Mutating a nanobody against the Haloarculaceae Death on curing protein

The nanobody covered a mostly helical surface of the Death on curing protein from Haloarculaceae, where aromatic and aliphatic side chains lay among charged ones, many of them acidic.

Target sequence: MTNDPDLPTPDEIITIHDEIEDVYDLKYTGAAVAAPRLELRNILEEVEEYDGTFLRAAALLRNVLTAHLFEDANKRTSWTVTAFYLESRGAEPAVTDKDEVEKVLKRVRRYDVEELADWLAEGEIDRERLQ

Starting nanobody: QVQLVESGGGLVQAGGSLRLSCAASGSSMSRYIFGWYRQAPGKQRELVAVIYSEPLVDYADSVEGRSTISSDNAKNTVYLQLSSLKPEDTAVYYCNAIPILLRGSGGGDDYWGQGTQVTVSS

A model of the two together, with the target as the first chain:
Amino acid sequence: MTNDPDLPTPDEIITIHDEIEDVYDLKYTGAAVAAPRLELRNILEEVEEYDGTFLRAAALLRNVLTAHLFEDANKRTSWTVTAFYLESRGAEPAVTDKDEVEKVLKRVRRYDVEELADWLAEGEIDRERLQ
Amino acid sequence: QVQLVESGGGLVQAGGSLRLSCAASGSSMSRYIFGWYRQAPGKQRELVAVIYSEPLVDYADSVEGRSTISSDNAKNTVYLQLSSLKPEDTAVYYCNAIPILLRGSGGGDDYWGQGTQVTVSS
Repeated sequence: MTNDPDLPTPDEIITIHDEIEDVYDLKYTGAAVAAPRLELRNILEEVEEYDGTFLRAAALLRNVLTAHLFEDANKRTSWTVTAFYLESRGAEPAVTDKDEVEKVLKRVRRYDVEELADWLAEGEIDRERLQ
Repeated sequence: QVQLVESGGGLVQAGGSLRLSCAASGSSMSRYIFGWYRQAPGKQRELVAVIYSEPLVDYADSVEGRSTISSDNAKNTVYLQLSSLKPEDTAVYYCNAIPILLRGSGGGDDYWGQGTQVTVSS
């Protein structure tokens, strides 16, 4: 089985979520699913099936966000783990505008992994679907 | 390990502005979530602003619209710009760094600076 040592572990993702939850004083806390570690393990195996840093980053972003593993802070958690993965690979997101990031994360299901990878790598995305 | 040193506090008149700085040393800023907290005498420490990973940030309601948190990786520094200051903003302001994505660790304890006093006079 392929092992990307730069990907976060399920426990690291949960720890990041817990820290965000504590900082932001969220309305809902904790896991939204019975077995978040098992779900994260499955997500990470799927992410590793993609080849390339930005494809893996996009898959990580999309899959963590859409799995709705937590009662709250899923957008912040998914973005944070993705940005740290990119940094560990010597990369960074091309996108710097807060409002655009928020809009894309709210509408993430409208884009596939390849479209999100182009967005992360080059800042290119179909902005008409943000409406 | 990261060391945090705040600066930029002082005495300012109501309606004025200040920029607080948090110089980080000993580690890359990308390994941490940074936040600004404040504590007024007799009160609990409270969140002011947090920067997760650029560009995602959050602000406490009490400073929303009057504050901006940002970072400068080249200077290894996190900033908090406060404007339209009010006497109730008087507090010691602390920089905080939460370690993230450490391999095999649970993130470890938070790091805190020594604090910088902000005093707002009417």

All structures and outcomes here came from computational prediction, and none was measured. Residues are numbered sequentially along each chain, not by an antibody scheme, and all mutations were in the binder.

1. S53T/V57K changed two CDR2 residues: Ser53, which made a backbone hydrogen bond to the target's Trp79, and Val57, which lay against its Lys98. In our computational screen, the pair was predicted to weaken binding greatly. No reliable binding arrangement emerged. Charge repulsion from Lys98 or crowding by the branched threonine may have contributed.

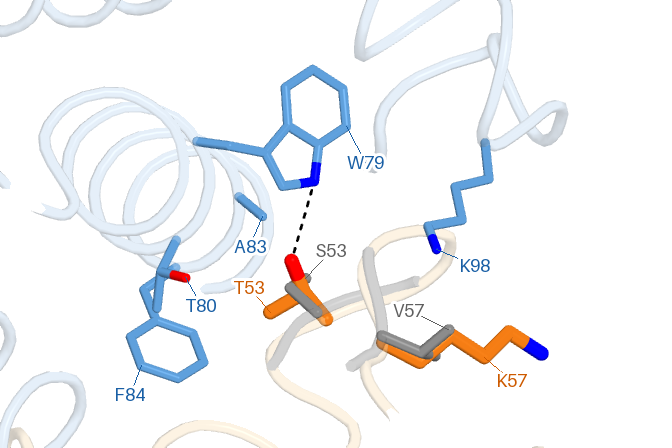
S53T/V57K, with old side chains in gray, new ones in orange and target Trp79, Thr80, Ala83, Phe84 and Lys98 in blue. Throughout, dashed lines are the polar contacts of just the one model drawn; only those that persist from model to model count as bonds in the text.

2. Y52L/I100P replaced Tyr52, which touched target Ile20 and Arg76, and CDR3's Ile100, which touched target Ile16 and Phe84. These mutations in the binder greatly strengthened predicted binding and were carried forward. Both positions kept their partners, while Leu52 added target Tyr24 and Pro100 added Glu19. Leucine may have fitted better and proline may have stiffened the loop, but neither was tested alone.

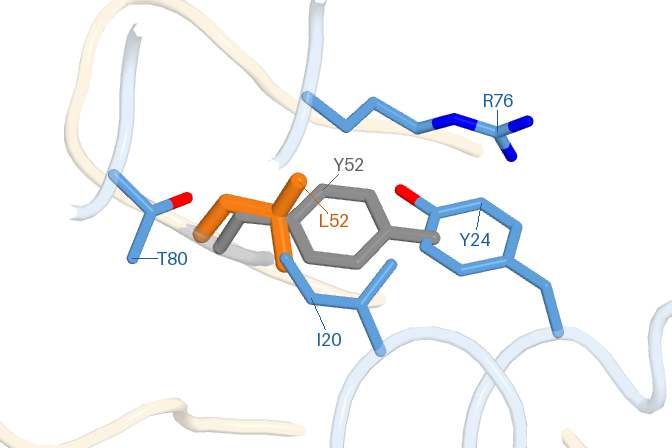
Y52L beside target Ile20, Tyr24, Arg76 and Thr80.

3. D58Y/P100L replaced that proline and Asp58, which hydrogen-bonded to target Tyr24 and formed a salt bridge with Lys98. Against the target, this form was predicted to perform far worse than the best design so far. It could not be placed with confidence. Losing either the aspartate's charge or the proline's rigidity was a plausible cause.

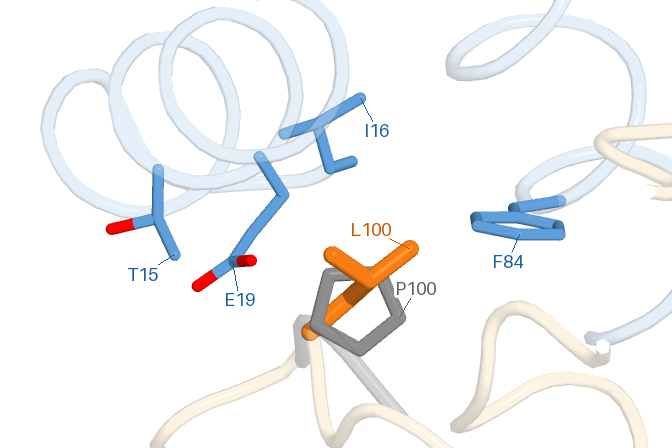
P100L beside target Thr15, Ile16, Glu19 and Phe84.

4. S53L/L101I altered Ser53, bonded to target Trp79, and Leu101, which rested on target Glu12, Ile16 and Phe84. The screen predicted much weaker binding. Leu53 reached target Ala83 and Phe84 but lost the backbone bond, and Ile101 only grazed Glu12. The bulkier residue at 53 may have displaced the backbone, though the poorer packing at 101 could have mattered as much.

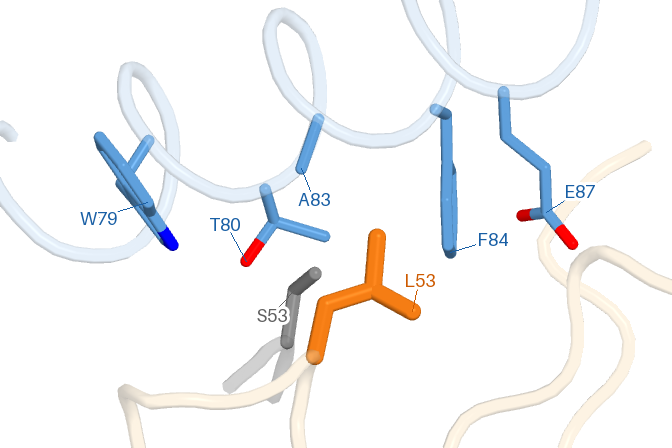
S53L among target Trp79, Thr80, Ala83, Phe84 and Glu87.

5. I33V/L52Y/D58Y/I98K changed Ile33, which brushed target Ile20 and Phe84, Leu52 and Asp58, both against target Tyr24, and Ile98, against target Glu19. Together they sharply weakened modelled binding. With no trustworthy complex, the cause was uncertain, but the mutant undid part of an earlier gain and again removed the acid at 58.

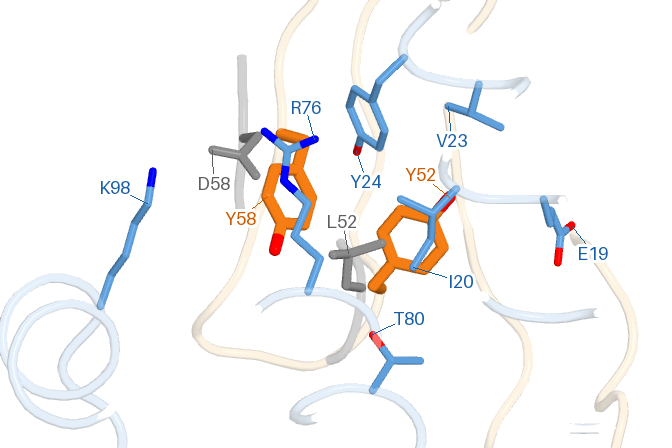
L52Y/D58Y with target residues including Ile20, Tyr24, Arg76 and Lys98.

6. R31Y/L52R/S53Q/P55F changed Arg31, which met target Phe84, Glu87 and Ser88, along with Leu52, Ser53 and Pro55. That proline nestled among target Trp79, Val101 and the stretch from Val95 to Lys98. This form was computed to fare far worse than the best design so far, and its placement was unreliable. Phenylalanine may have overfilled the proline's niche, and Arg52 may have repelled target Arg76.

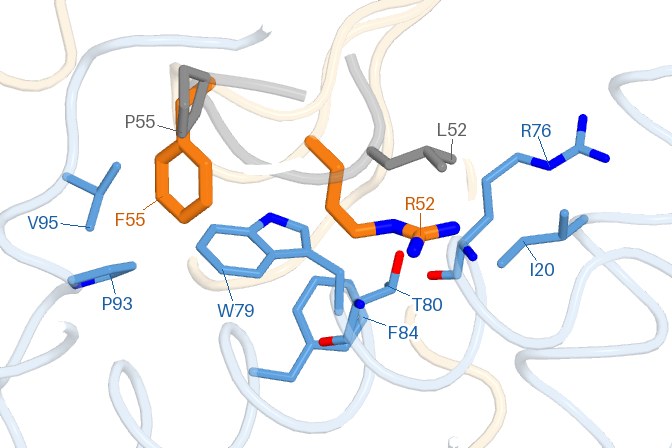
P55F/L52R laid onto the earlier design's pose, near target Ile20, Arg76, Trp79 and Val95.

7. R31K/F34M/E54G/V57I replaced Arg31 and Val57, which made backbone hydrogen bonds to target Glu87 and Lys98 respectively, Glu54, which skimmed target Trp79, and Phe34, which had no steady partner. In the screen, the set was predicted to weaken binding. Ile57 kept its bond, but Lys31 made only light contact, and Met34 and Gly54 made no lasting ones. Glycine may have loosened CDR2, where Leu52 and Pro55 both lost some packing.

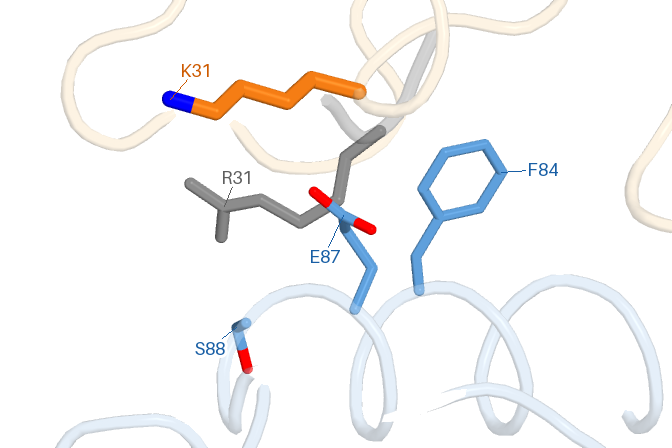
R31K beside target Phe84, Glu87 and Ser88.

8. R31P/I33L/I98L/L101A changed Arg31, Ile33 and Leu101, all around target Phe84, and Ile98, against target Glu19. These mutations greatly reduced predicted binding. Pro31 and Leu33 touched Phe84 and Leu98 stayed on Glu19, but the backbone bond to target Glu87 was gone, and Ala101 met only target Thr15. Alanine was probably too short to cover the hydrophobic patch that leucine had reached.

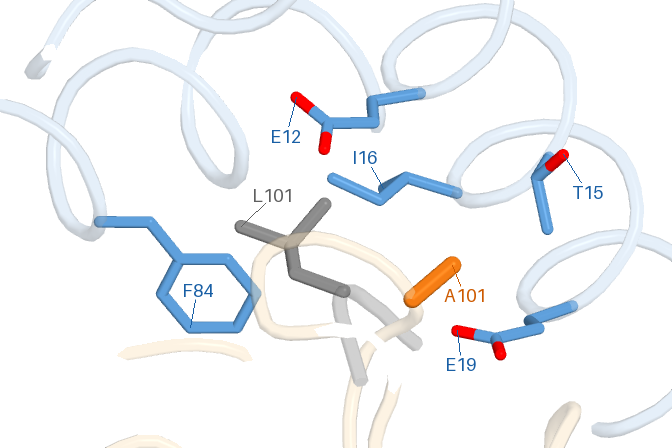
L101A among target Glu12, Thr15, Ile16, Glu19 and Phe84.

9. R31Y/V50F/P55V/I98R replaced Val50, which lay on target Val23 and Tyr24, plus Arg31, Pro55 and Ile98, whose target partners included Glu87, Trp79 and Glu19 respectively. The mutant was predicted to perform far worse than the best design so far. No dependable complex was found. Possibly phenylalanine was too large, or valine could not hold the loop shape set by proline.

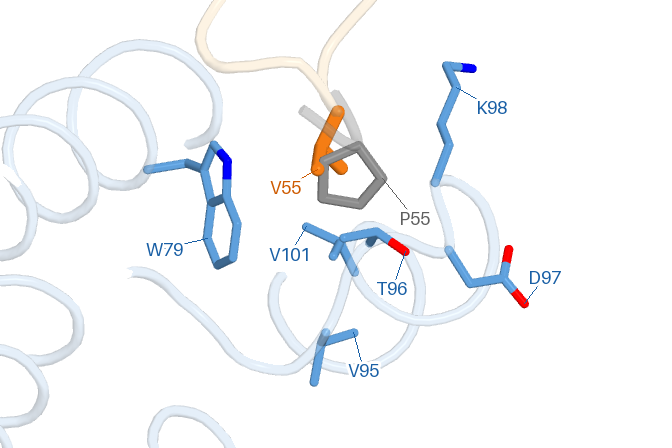
P55V among target Trp79, Val95, Thr96, Asp97, Lys98 and Val101.

10. Y32D/S53I/P55D/V57R altered Tyr32, in faint contact with target Phe84, and the CDR2 residues Ser53, Pro55 and Val57, which spanned target Trp79 and Lys98. The screen predicted a large loss of binding and gave no reliable arrangement. Asp55 would have put a charge in a partly hydrophobic niche near target Asp97, one of several possible penalties.

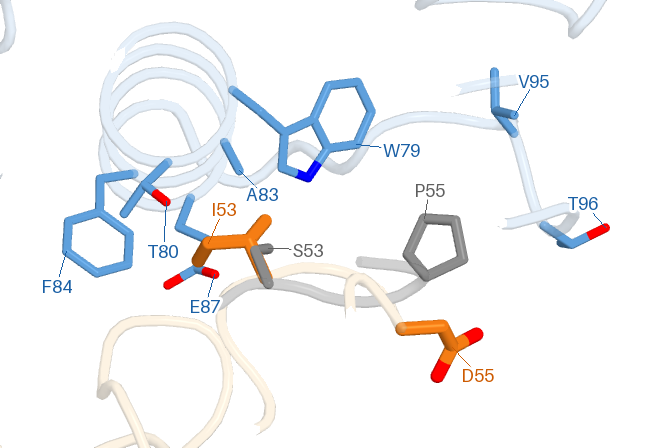
P55D/S53I laid onto the earlier design's pose, near target Trp79, Ala83, Phe84, Val95 and Thr96.

11. M29I/R31K/S53A/D109R changed Arg31 and Ser53, bonded to target Glu87 and Trp79 respectively, and Met29 and Asp109, which lacked steady contacts. This set strengthened predicted binding and was carried forward. Ala53 kept the backbone bond and added target Phe84, while binder Ile33 settled against Thr80 and Phe84. Lys31 touched the target only lightly, and Ile29 and Arg109 had no stable partners. Alanine's compact fit may have helped, as may the added positive charge near an acidic target.

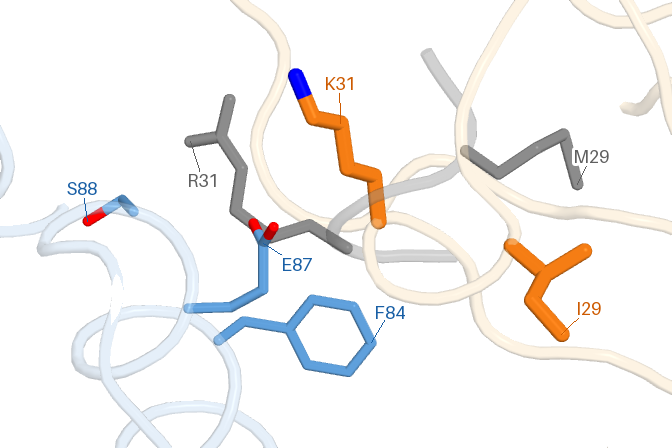
R31K/M29I with target Phe84, Glu87 and Ser88.

12. L52V/L56F replaced Leu52, against target Ile20, Tyr24 and Arg76, and Leu56, against target Trp79 and Val101. This form was expected to bind far worse than the best design so far. Val52 traded Arg76 for target Thr80, and Phe56 spread onto target Arg76, Glu102 and Leu105. The backbone bond to Trp79 passed from binder Ala53 to Glu54, suggesting that the wider contact came at the cost of a shifted loop.

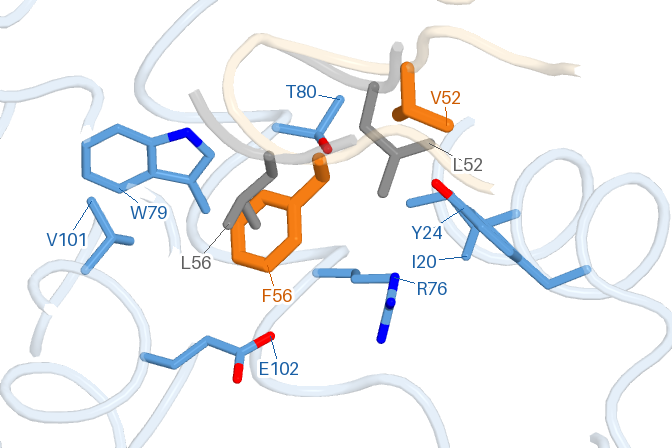
L56F/L52V with target residues including Tyr24, Arg76, Trp79 and Val101.

13. P99L/G104D/G106S/D110N changed CDR3 residues with no steady contacts, apart from Pro99's light touch on target Glu19. In the screen, the set was predicted to strengthen binding, and it was kept. Of the new residues only Asn110 grazed the target, at Glu19, but neighbouring Arg109 now lay against target Thr15 and Glu19. Removing the negative charge at 110 may have eased the loop's approach to that acidic helix.

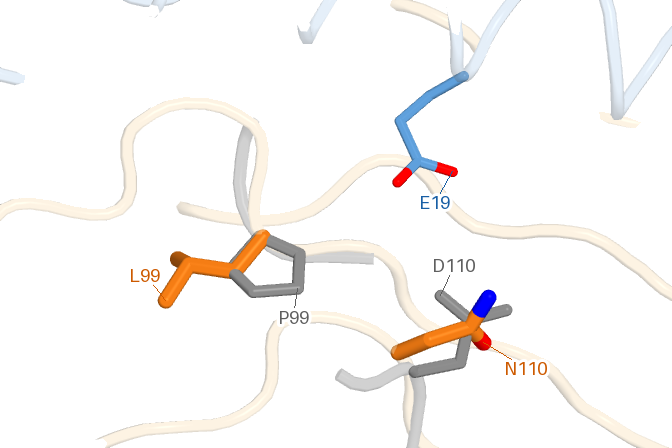
D110N/P99L with target Glu19.

14. V57I/L99K/S105P/G108P altered Val57, backbone-bonded to target Lys98, and three CDR3 residues without lasting contacts. These mutations left predicted binding about as it was and were not kept. Ile57 preserved the bond, and the other three still had no steady partners. Gains elsewhere, including a salt bridge from binder Lys31 to target Glu87, may have been offset by binder Arg103 losing its hydrogen bond to target Leu7.

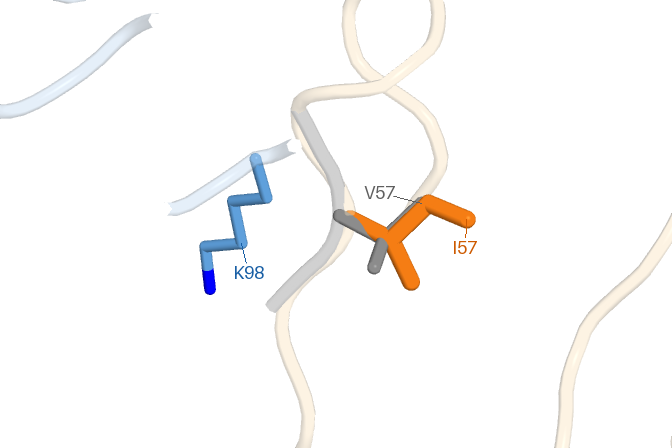
V57I beside target Lys98.

15. K31I/D58L replaced Lys31, loosely against target Phe84 and Glu87, and Asp58, the partner of target Tyr24 and Lys98. This form was modelled as binding far worse than the best design so far. Ile31 remained peripheral, while Leu58 lay on target Val23 and Tyr24 without the hydrogen bond or salt bridge. Hydrophobic contact apparently could not replace those polar links.

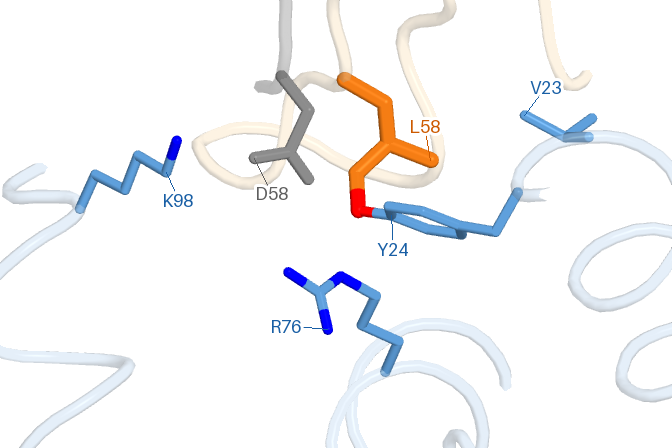
D58L among target Val23, Tyr24, Arg76 and Lys98.

16. D58M/I98H changed the same aspartate and Ile98, which rested on target Glu19. The screen predicted much weaker binding. Met58 touched target Ile20, Val23, Tyr24 and Arg76, and His98 hydrogen-bonded to Glu19. However, the salt bridge to target Lys98 was gone, and binder Val50 and Leu52 lost their packing against Tyr24. Asp58 may therefore have helped to seat its neighbours as well.

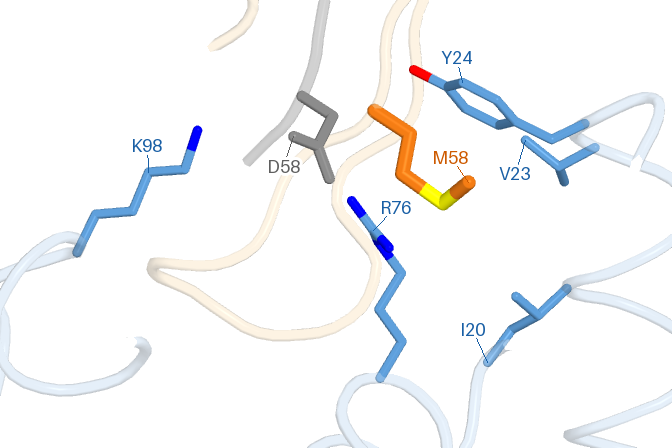
D58M among target Ile20, Val23, Tyr24, Arg76 and Lys98.

The best design overall was mutant 13, which was predicted to bind far better than the starting nanobody, with a confidently modelled interface. It carried M29I/R31K/Y52L/S53A/P99L/I100P/G104D/G106S/D109R/D110N.

Final sequence: QVQLVESGGGLVQAGGSLRLSCAASGSSISKYIFGWYRQAPGKQRELVAVILAEPLVDYADSVEGRSTISSDNAKNTVYLQLSSLKPEDTAVYYCNAILPLLRDSSGGRNYWGQGTQVTVSS

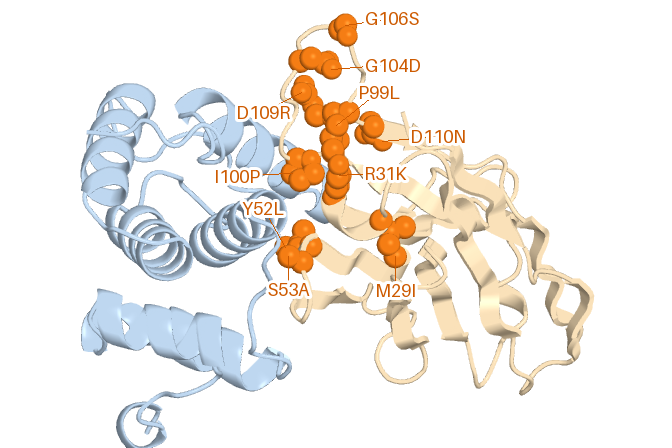
The final complex, with the target in pale blue, the binder in pale orange and side chains that differ from the start as orange spheres.

The predictions favored a closely fitted CDR2, although mutations always came in groups, so each preference is an inference. They favored leucine at binder position 52 against target Tyr24 and Arg76, a small residue at 53 that kept the backbone bond to target Trp79, and Pro55 and Leu56 against target Trp79 and Val101. At 58 they favored aspartate, linking target Tyr24 and Lys98.

Elsewhere, the favored design covered target Phe84 with nonpolar Ile33, Pro100 and Leu101, and target Val23 with Leu47 and Val50. Its Ser30 hydrogen-bonded to target Glu87, and its Arg103 and Arg109 formed salt bridges with target Glu12 and Glu19 respectively, with a neutral residue at 110. The predictions argued against enlarging binder residue 53, replacing Pro55, placing a positive charge at 57, or giving up the polar bonds of Asp58 for more packing.